# Residue replacements in a nanobody designed against a Bacteroidales S9 peptidase

The target was the peptidase S9 prolyl oligopeptidase catalytic domain-containing protein from Bacteroidales.

Target sequence, possibly a single domain: MGSSAGGHLAATLSTHHTIQNRPAFQILLYPVISMDTTITHLGSYHQLLGAHPSKALVNLYSNELQVNTQTPPTFITLCHDDKTVSPENSIRYYQALLQNNISAEMHIYPKGGHGFAFNENFKYINPLLTSLKYWLSNTLKNL

Starting nanobody, numbered sequentially along the chain: QVQLQESGGGLVQAGGSLRLSCAASGNPEDLFAMGWYRQAPGKEREFVAAILGSSFTVYADSVKGRFTISRDNAKNTVYLQMNSLKPEDTAVYYCASLFVLYWGQGTQVTVSS

All structures and binding outcomes described here were predicted by computation, and none was measured in an assay.

(1) The first candidate carried F32D in CDR1, where Phe32 had rested against target Met1. It outperformed the starting design in silico and became the parent sequence. Asp32 made no lasting contact with the target, so the contacts did not explain the gain, although a carboxylate may have suited a partly exposed position better than a phenyl ring.

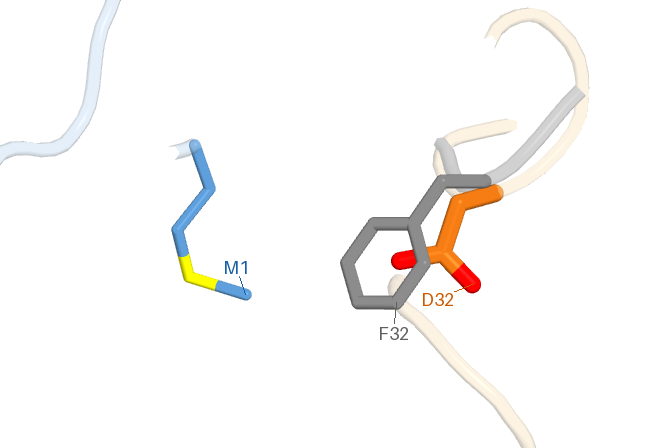
F32D beside target Met1, with the old side chain in gray, the new one in orange and the target in blue. These views use one predicted model apiece and draw its polar contacts as dashes; a bond that most other predictions lack is treated as absent in the text.

(2) V58Y in CDR2 was combined with L98V in CDR3. Val58 had touched the target's helical Leu136 and Ser137, while Leu98 had lain against target Phe25 and Leu140 and shared a main-chain hydrogen bond with Ala24. The result was a predicted loss, and the parent sequence was kept. The candidate could not be placed reliably on the target. Tyrosine may have crowded the helix, or valine may have been too short to reach the hydrophobic surface.

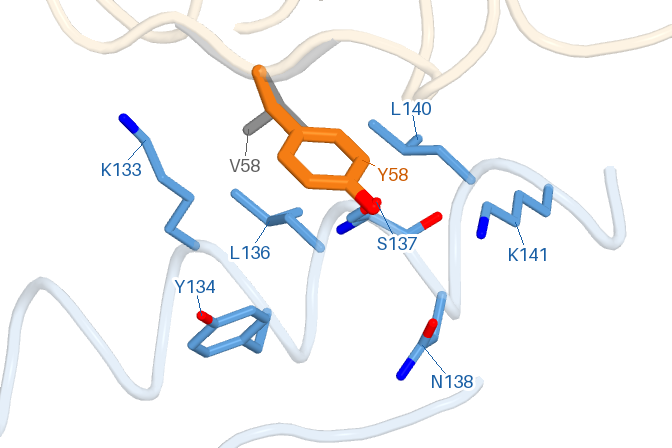
V58Y, superimposed on the parent pose, with target residues including Leu136, Ser137 and Leu140.

(3) The replacement T57F altered a CDR2 residue that had only grazed target Lys133. This candidate underperformed in silico and was set aside. Phe57 remained just as marginal to Lys133, leaving no evident cause for the loss among the contacts.

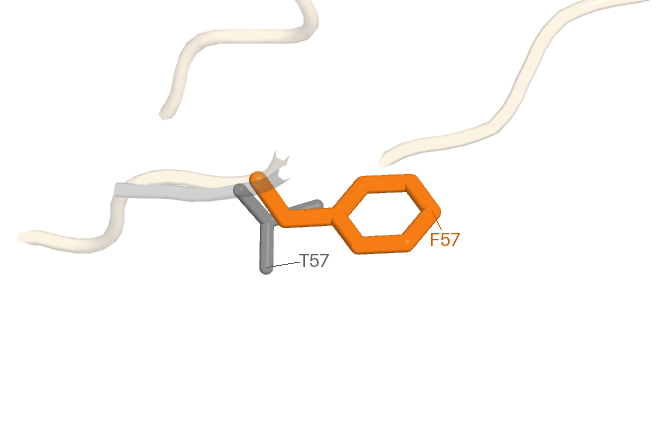
T57F, with no target residue near enough to be drawn.

(4) F56W enlarged the CDR2 ring that had nestled among Leu129, Leu132, Lys133 and Leu136 of the target helix. It was predicted to impair binding severely, and Phe56 was retained. No dependable binding mode emerged. Since tryptophan is also aromatic and hydrophobic, the size and shape of the phenyl ring probably mattered at this site.

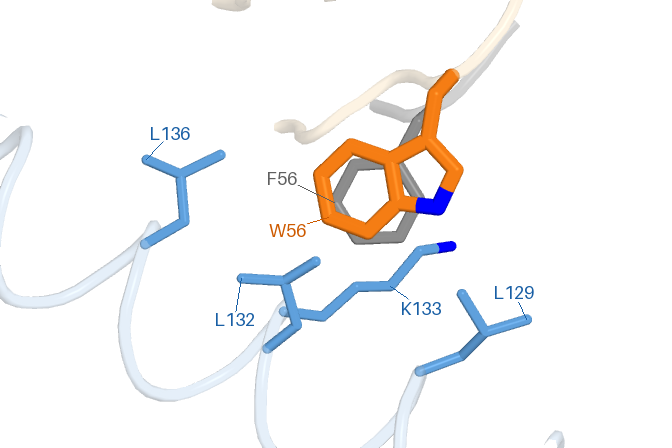
F56W with target Leu129, Leu132, Lys133 and Leu136.

(5) L98G removed the CDR3 side chain that had contacted target Phe25 and Leu140, beside the backbone hydrogen bond to Ala24. A large predicted loss followed, so the parent sequence stood. The candidate had no convincing position on the target. Glycine presumably left the hydrophobic patch uncovered, and it may also have loosened the backbone that paired with the target.

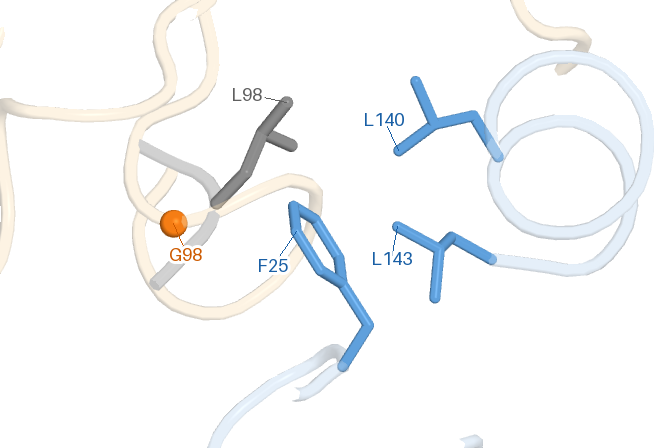
L98G, overlaid on the parent pose, with target Phe25, Leu140 and Leu143.

(6) This candidate joined L52H and Y59G in CDR2 to F99W in CDR3. Leu52 had contacted target Leu136, Tyr59 had brushed target Ser137, and Phe99 had leaned on target Met1 and Phe25. It underperformed badly in silico and was discarded. Its bound arrangement was uncertain. A polar ring beside a leucine, a more flexible backbone and a bulkier aromatic group were all plausible causes, but their effects could not be separated.

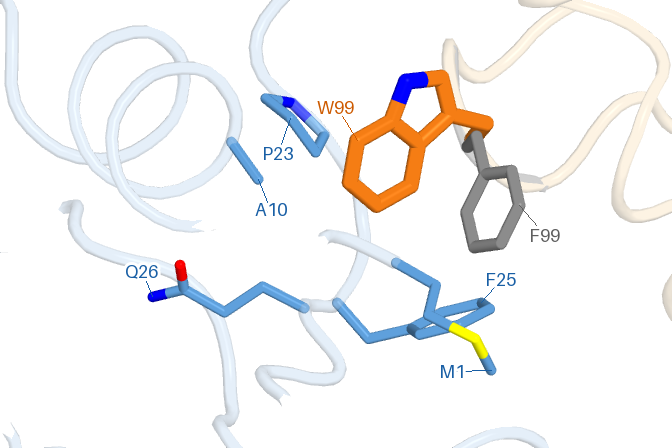
F99W with target residues including Met1, Pro23 and Phe25.

(7) L98F and F99S changed neighbouring CDR3 positions. Leu98 had met target Phe25 and Leu140, with a backbone bond to Ala24, and Phe99 had met target Met1 and Phe25. The pair was predicted to improve binding and entered the parent sequence alongside F32D. Phe98 kept the hydrogen bond and spread across target Ala24, Phe25, Leu140 and Leu143, whereas Ser99 only skirted the target loop from Asn21 to Pro23. Elsewhere, binder Leu52 reached target Phe25, binder Val58 reached target Lys133, and binder Leu101 formed a main-chain hydrogen bond with target Arg22. Moving the ring by one position may have filled the hydrophobic patch while letting CDR3 settle along the loop, though neither replacement could be credited alone.

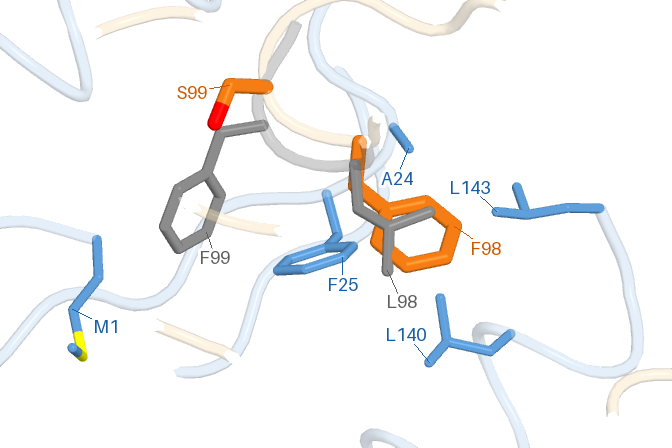
L98F and F99S with target Met1, Ala24, Phe25, Leu140 and Leu143.

(8) T57F was applied to the new parent sequence, in which Thr57 of CDR2 still lay at the fringe of target Lys133. Predicted binding was essentially unchanged, and the replacement was not adopted. Phe57 again hardly engaged the target, while binder Val58 exchanged its contact with target Lys133 for one with Leu140. The contrast with the third candidate suggested that the effect of this ring depended on the surrounding sequence.

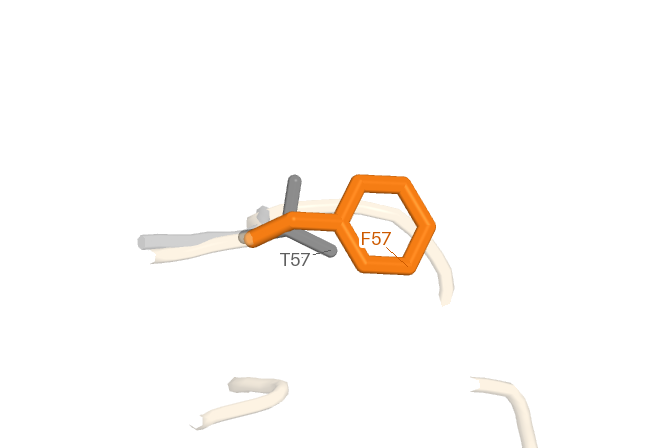
T57F in the updated parent sequence, with no target residue within drawing distance.

(9) A33V, L52V and F98M placed one replacement in each CDR. Ala33 had lightly touched target Phe25, Leu52 had bridged target Phe25 and Leu136, and Phe98 had covered target Ala24, Phe25, Leu140 and Leu143. The combination produced a large predicted loss and was dropped. No trustworthy complex was obtained. All three positions bordered target Phe25, so reshaping them together may have spoiled the fit around that ring.

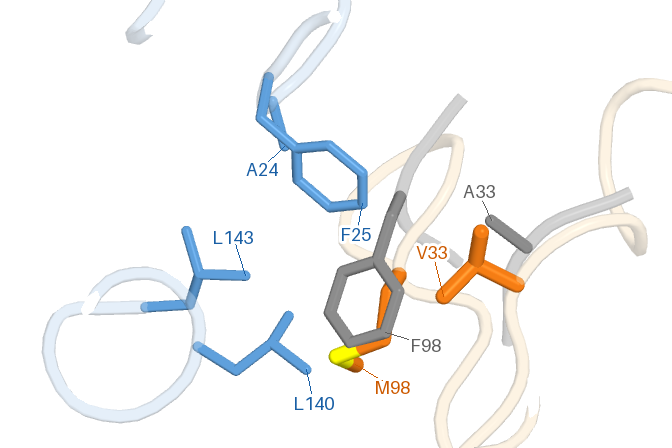
F98M and A33V with target Ala24, Phe25, Leu140 and Leu143.

(10) F98Q put an amide in place of the CDR3 ring that had spanned target Ala24, Phe25, Leu140 and Leu143. It was predicted to impair binding, and Phe98 stayed. Gln98 preserved the backbone bond to target Ala24, still touched Phe25 and added a hydrogen bond to its main chain, but no longer rested on either leucine. Binder Leu101 lost its bond to target Arg22, and binder Leu52 shifted from target Phe25 to Ile27 as binder Ala33 closed on Phe25. The added hydrogen bond apparently did not repay the lost nonpolar burial and backbone pairing.

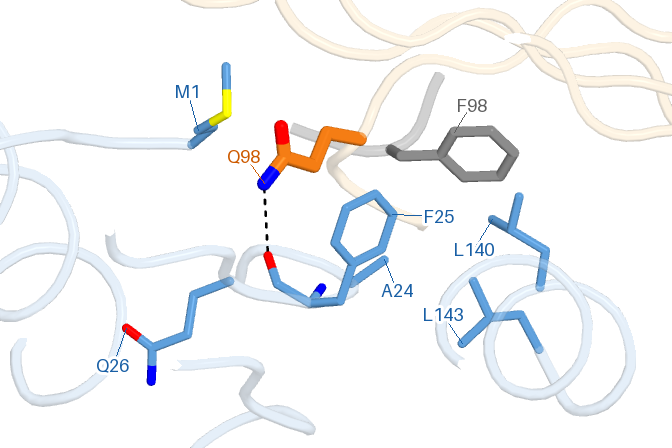
F98Q with target residues including Ala24, Phe25, Leu140 and Leu143.

(11) A50N and L52Q introduced two amides into CDR2, where Ala50 had just reached target Leu140 and Leu52 had sat against target Phe25 and Leu136. In silico the candidate underperformed by a wide margin, leaving the parent sequence in place. Its position on the target was unresolved. Amides are costly to bury without hydrogen-bond partners, which these nonpolar target side chains could not supply, and either replacement may have incurred that cost.

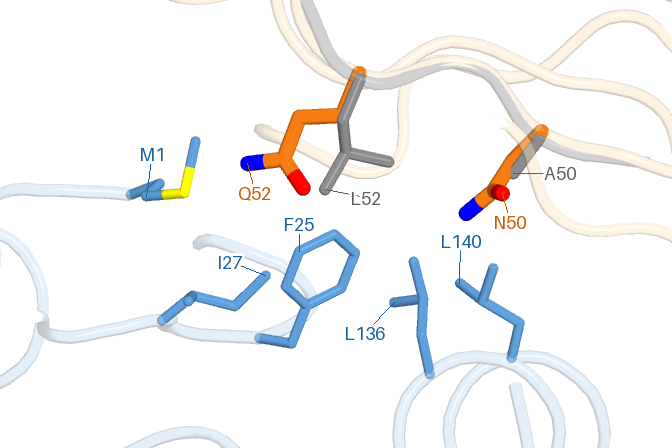
L52Q and A50N, laid over the parent pose, with target residues including Phe25, Leu136 and Leu140.

(12) L52F and Y59N in CDR2 accompanied F98R in CDR3. Leu52 had adjoined target Phe25 and Leu136, Tyr59 had been marginal to target Ser137, and Phe98 had occupied the patch formed by target Ala24, Phe25, Leu140 and Leu143. The predicted loss was large, and none was carried forward. No reliable arrangement was found. A positive charge in the hydrophobic patch was a likely contributor, consistent with the glutamine result, although the other replacements could have shared responsibility.

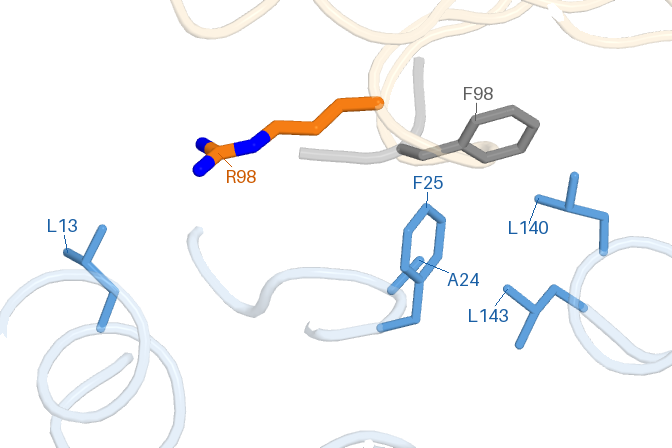
F98R with target Leu13, Ala24, Phe25, Leu140 and Leu143.

(13) F98M was paired with S99V in CDR3. Phe98 had engaged target Ala24, Phe25, Leu140 and Leu143, while Ser99 had lain loosely beside target Asn21, Arg22 and Pro23. Together they were predicted to impair binding greatly and were rejected. The complex was too uncertain for contacts to be assigned. Flexible methionine may have been a poor substitute for a flat ring, or β-branched valine may have disturbed the loop.

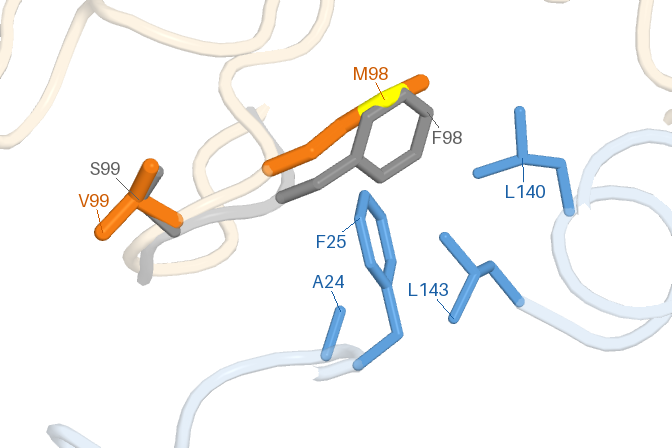
F98M and S99V with target Ala24, Phe25, Leu140 and Leu143.

(14) L52F and F56I redistributed aromatic bulk within CDR2. Leu52 had touched target Phe25 and Leu136, and Phe56 had lain along target Leu129, Leu132, Lys133 and Leu136. The candidate markedly underperformed the parent sequence in silico and was not retained. Phe52 kept the leucine's partners and added target Leu140, but Ile56 left the helix for target Phe118 in a loop. Binder Phe98 also stopped resting on target Ala24, and the bond from binder Leu101 to target Arg22 disappeared. The wider contact at position 52 seemingly could not offset the losses at the helix and in CDR3.

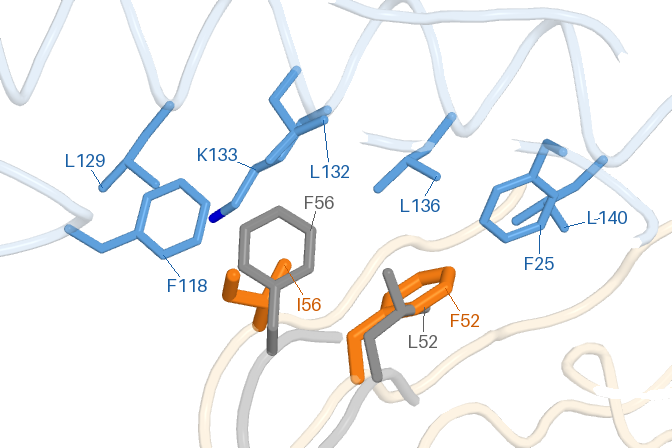
F56I and L52F with target residues including Phe25, Phe118, Leu132 and Leu136.

(15) V100T and L101Y lay further along CDR3. Val100 had contacted target Asn21, and Leu101 had touched target Ala24 while pairing its backbone with that of Arg22. The outcome was a large predicted loss, and the parent sequence was unchanged. Thr100 made only glancing contacts. Tyr101 touched target Arg22, Pro23, Ala24 and Leu143 and hydrogen-bonded to Arg22, though no longer backbone to backbone. The original pairing or the valine contact may have been worth more than the broader reach of tyrosine.

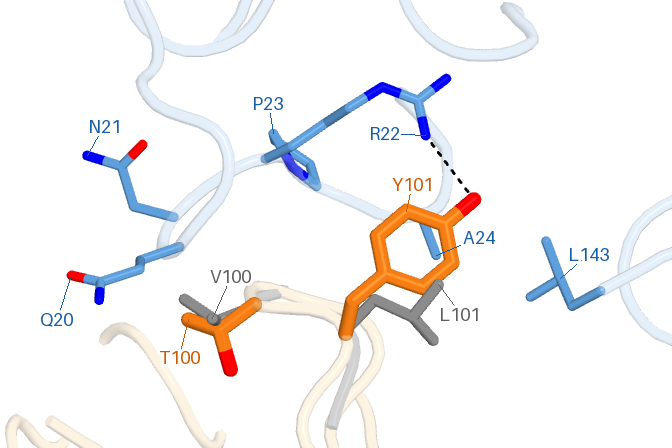
L101Y and V100T with target Gln20 through Ala24 and Leu143.

(16) A33V in CDR1 was combined with T57F and Y59E in CDR2. The old residues had made only faint contact with target Phe25, Lys133 and Ser137, respectively. This candidate gave a predicted gain and became the parent sequence. Val33 now pressed against target Phe25, Phe57 stayed peripheral, and Glu59 had no persistent partner. Binder Leu52 gave up target Phe25 and Leu136 and gained Met1, while binder Phe56 lost target Leu136. Closer nonpolar contact by valine was a plausible benefit, but A33V was never tested alone and had also been present in the ninth candidate.

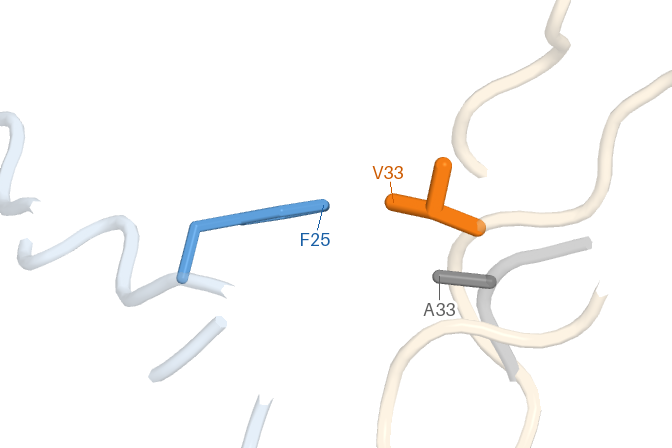
A33V beside target Phe25.

The sixteenth candidate was the best overall, carrying F32D, A33V, T57F, Y59E, L98F and F99S. It far outperformed the starting design in silico, and its interface was predicted with moderate confidence.

Final sequence: QVQLQESGGGLVQAGGSLRLSCAASGNPEDLDVMGWYRQAPGKEREFVAAILGSSFFVEADSVKGRFTISRDNAKNTVYLQMNSLKPEDTAVYYCASFSVLYWGQGTQVTVSS

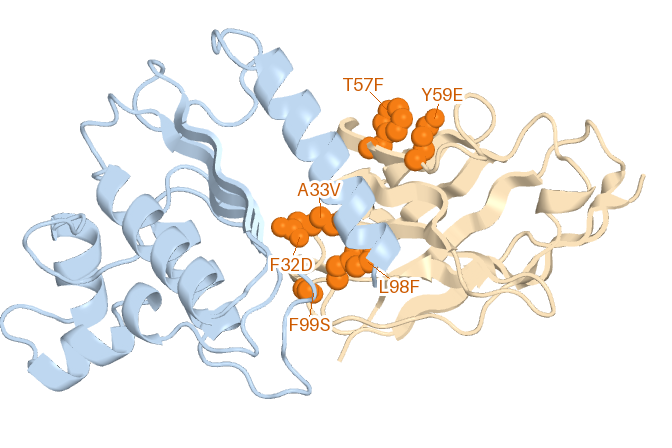
The final complex, with the target in pale blue, the nanobody in pale orange and the side chains that differ from the start as orange spheres.

The predictions favored a binder that covered the hydrophobic surface between target Phe25 and the helix from Leu129 to Lys141. Two binder phenylalanines appeared central: Phe98 over target Ala24, Phe25, Leu140 and Leu143, with a backbone bond to Ala24, and Phe56 against target Leu129, Leu132 and Lys133. Aliphatic binder residues surrounded them, with Val33 on target Phe25, Leu52 on target Met1 and Phe118, Val58 on target Lys133 and Leu136, and Val100 on target Asn21. In the framework, which was never varied, Phe47 rested on target Leu140 and Lys141, while Tyr37 and Arg45 hydrogen-bonded to the target backbone at Leu140 and Leu143, respectively.

Acidic or small polar residues were accommodated at peripheral binder positions 32, 59 and 99. The predictions disfavored glycine or glutamine at position 98 and tryptophan at position 56. On the weaker evidence of combined replacements, they also argued against replacing Leu52, putting isoleucine at 56, using valine, methionine or arginine at 98, or altering the binder's Val100 and Leu101.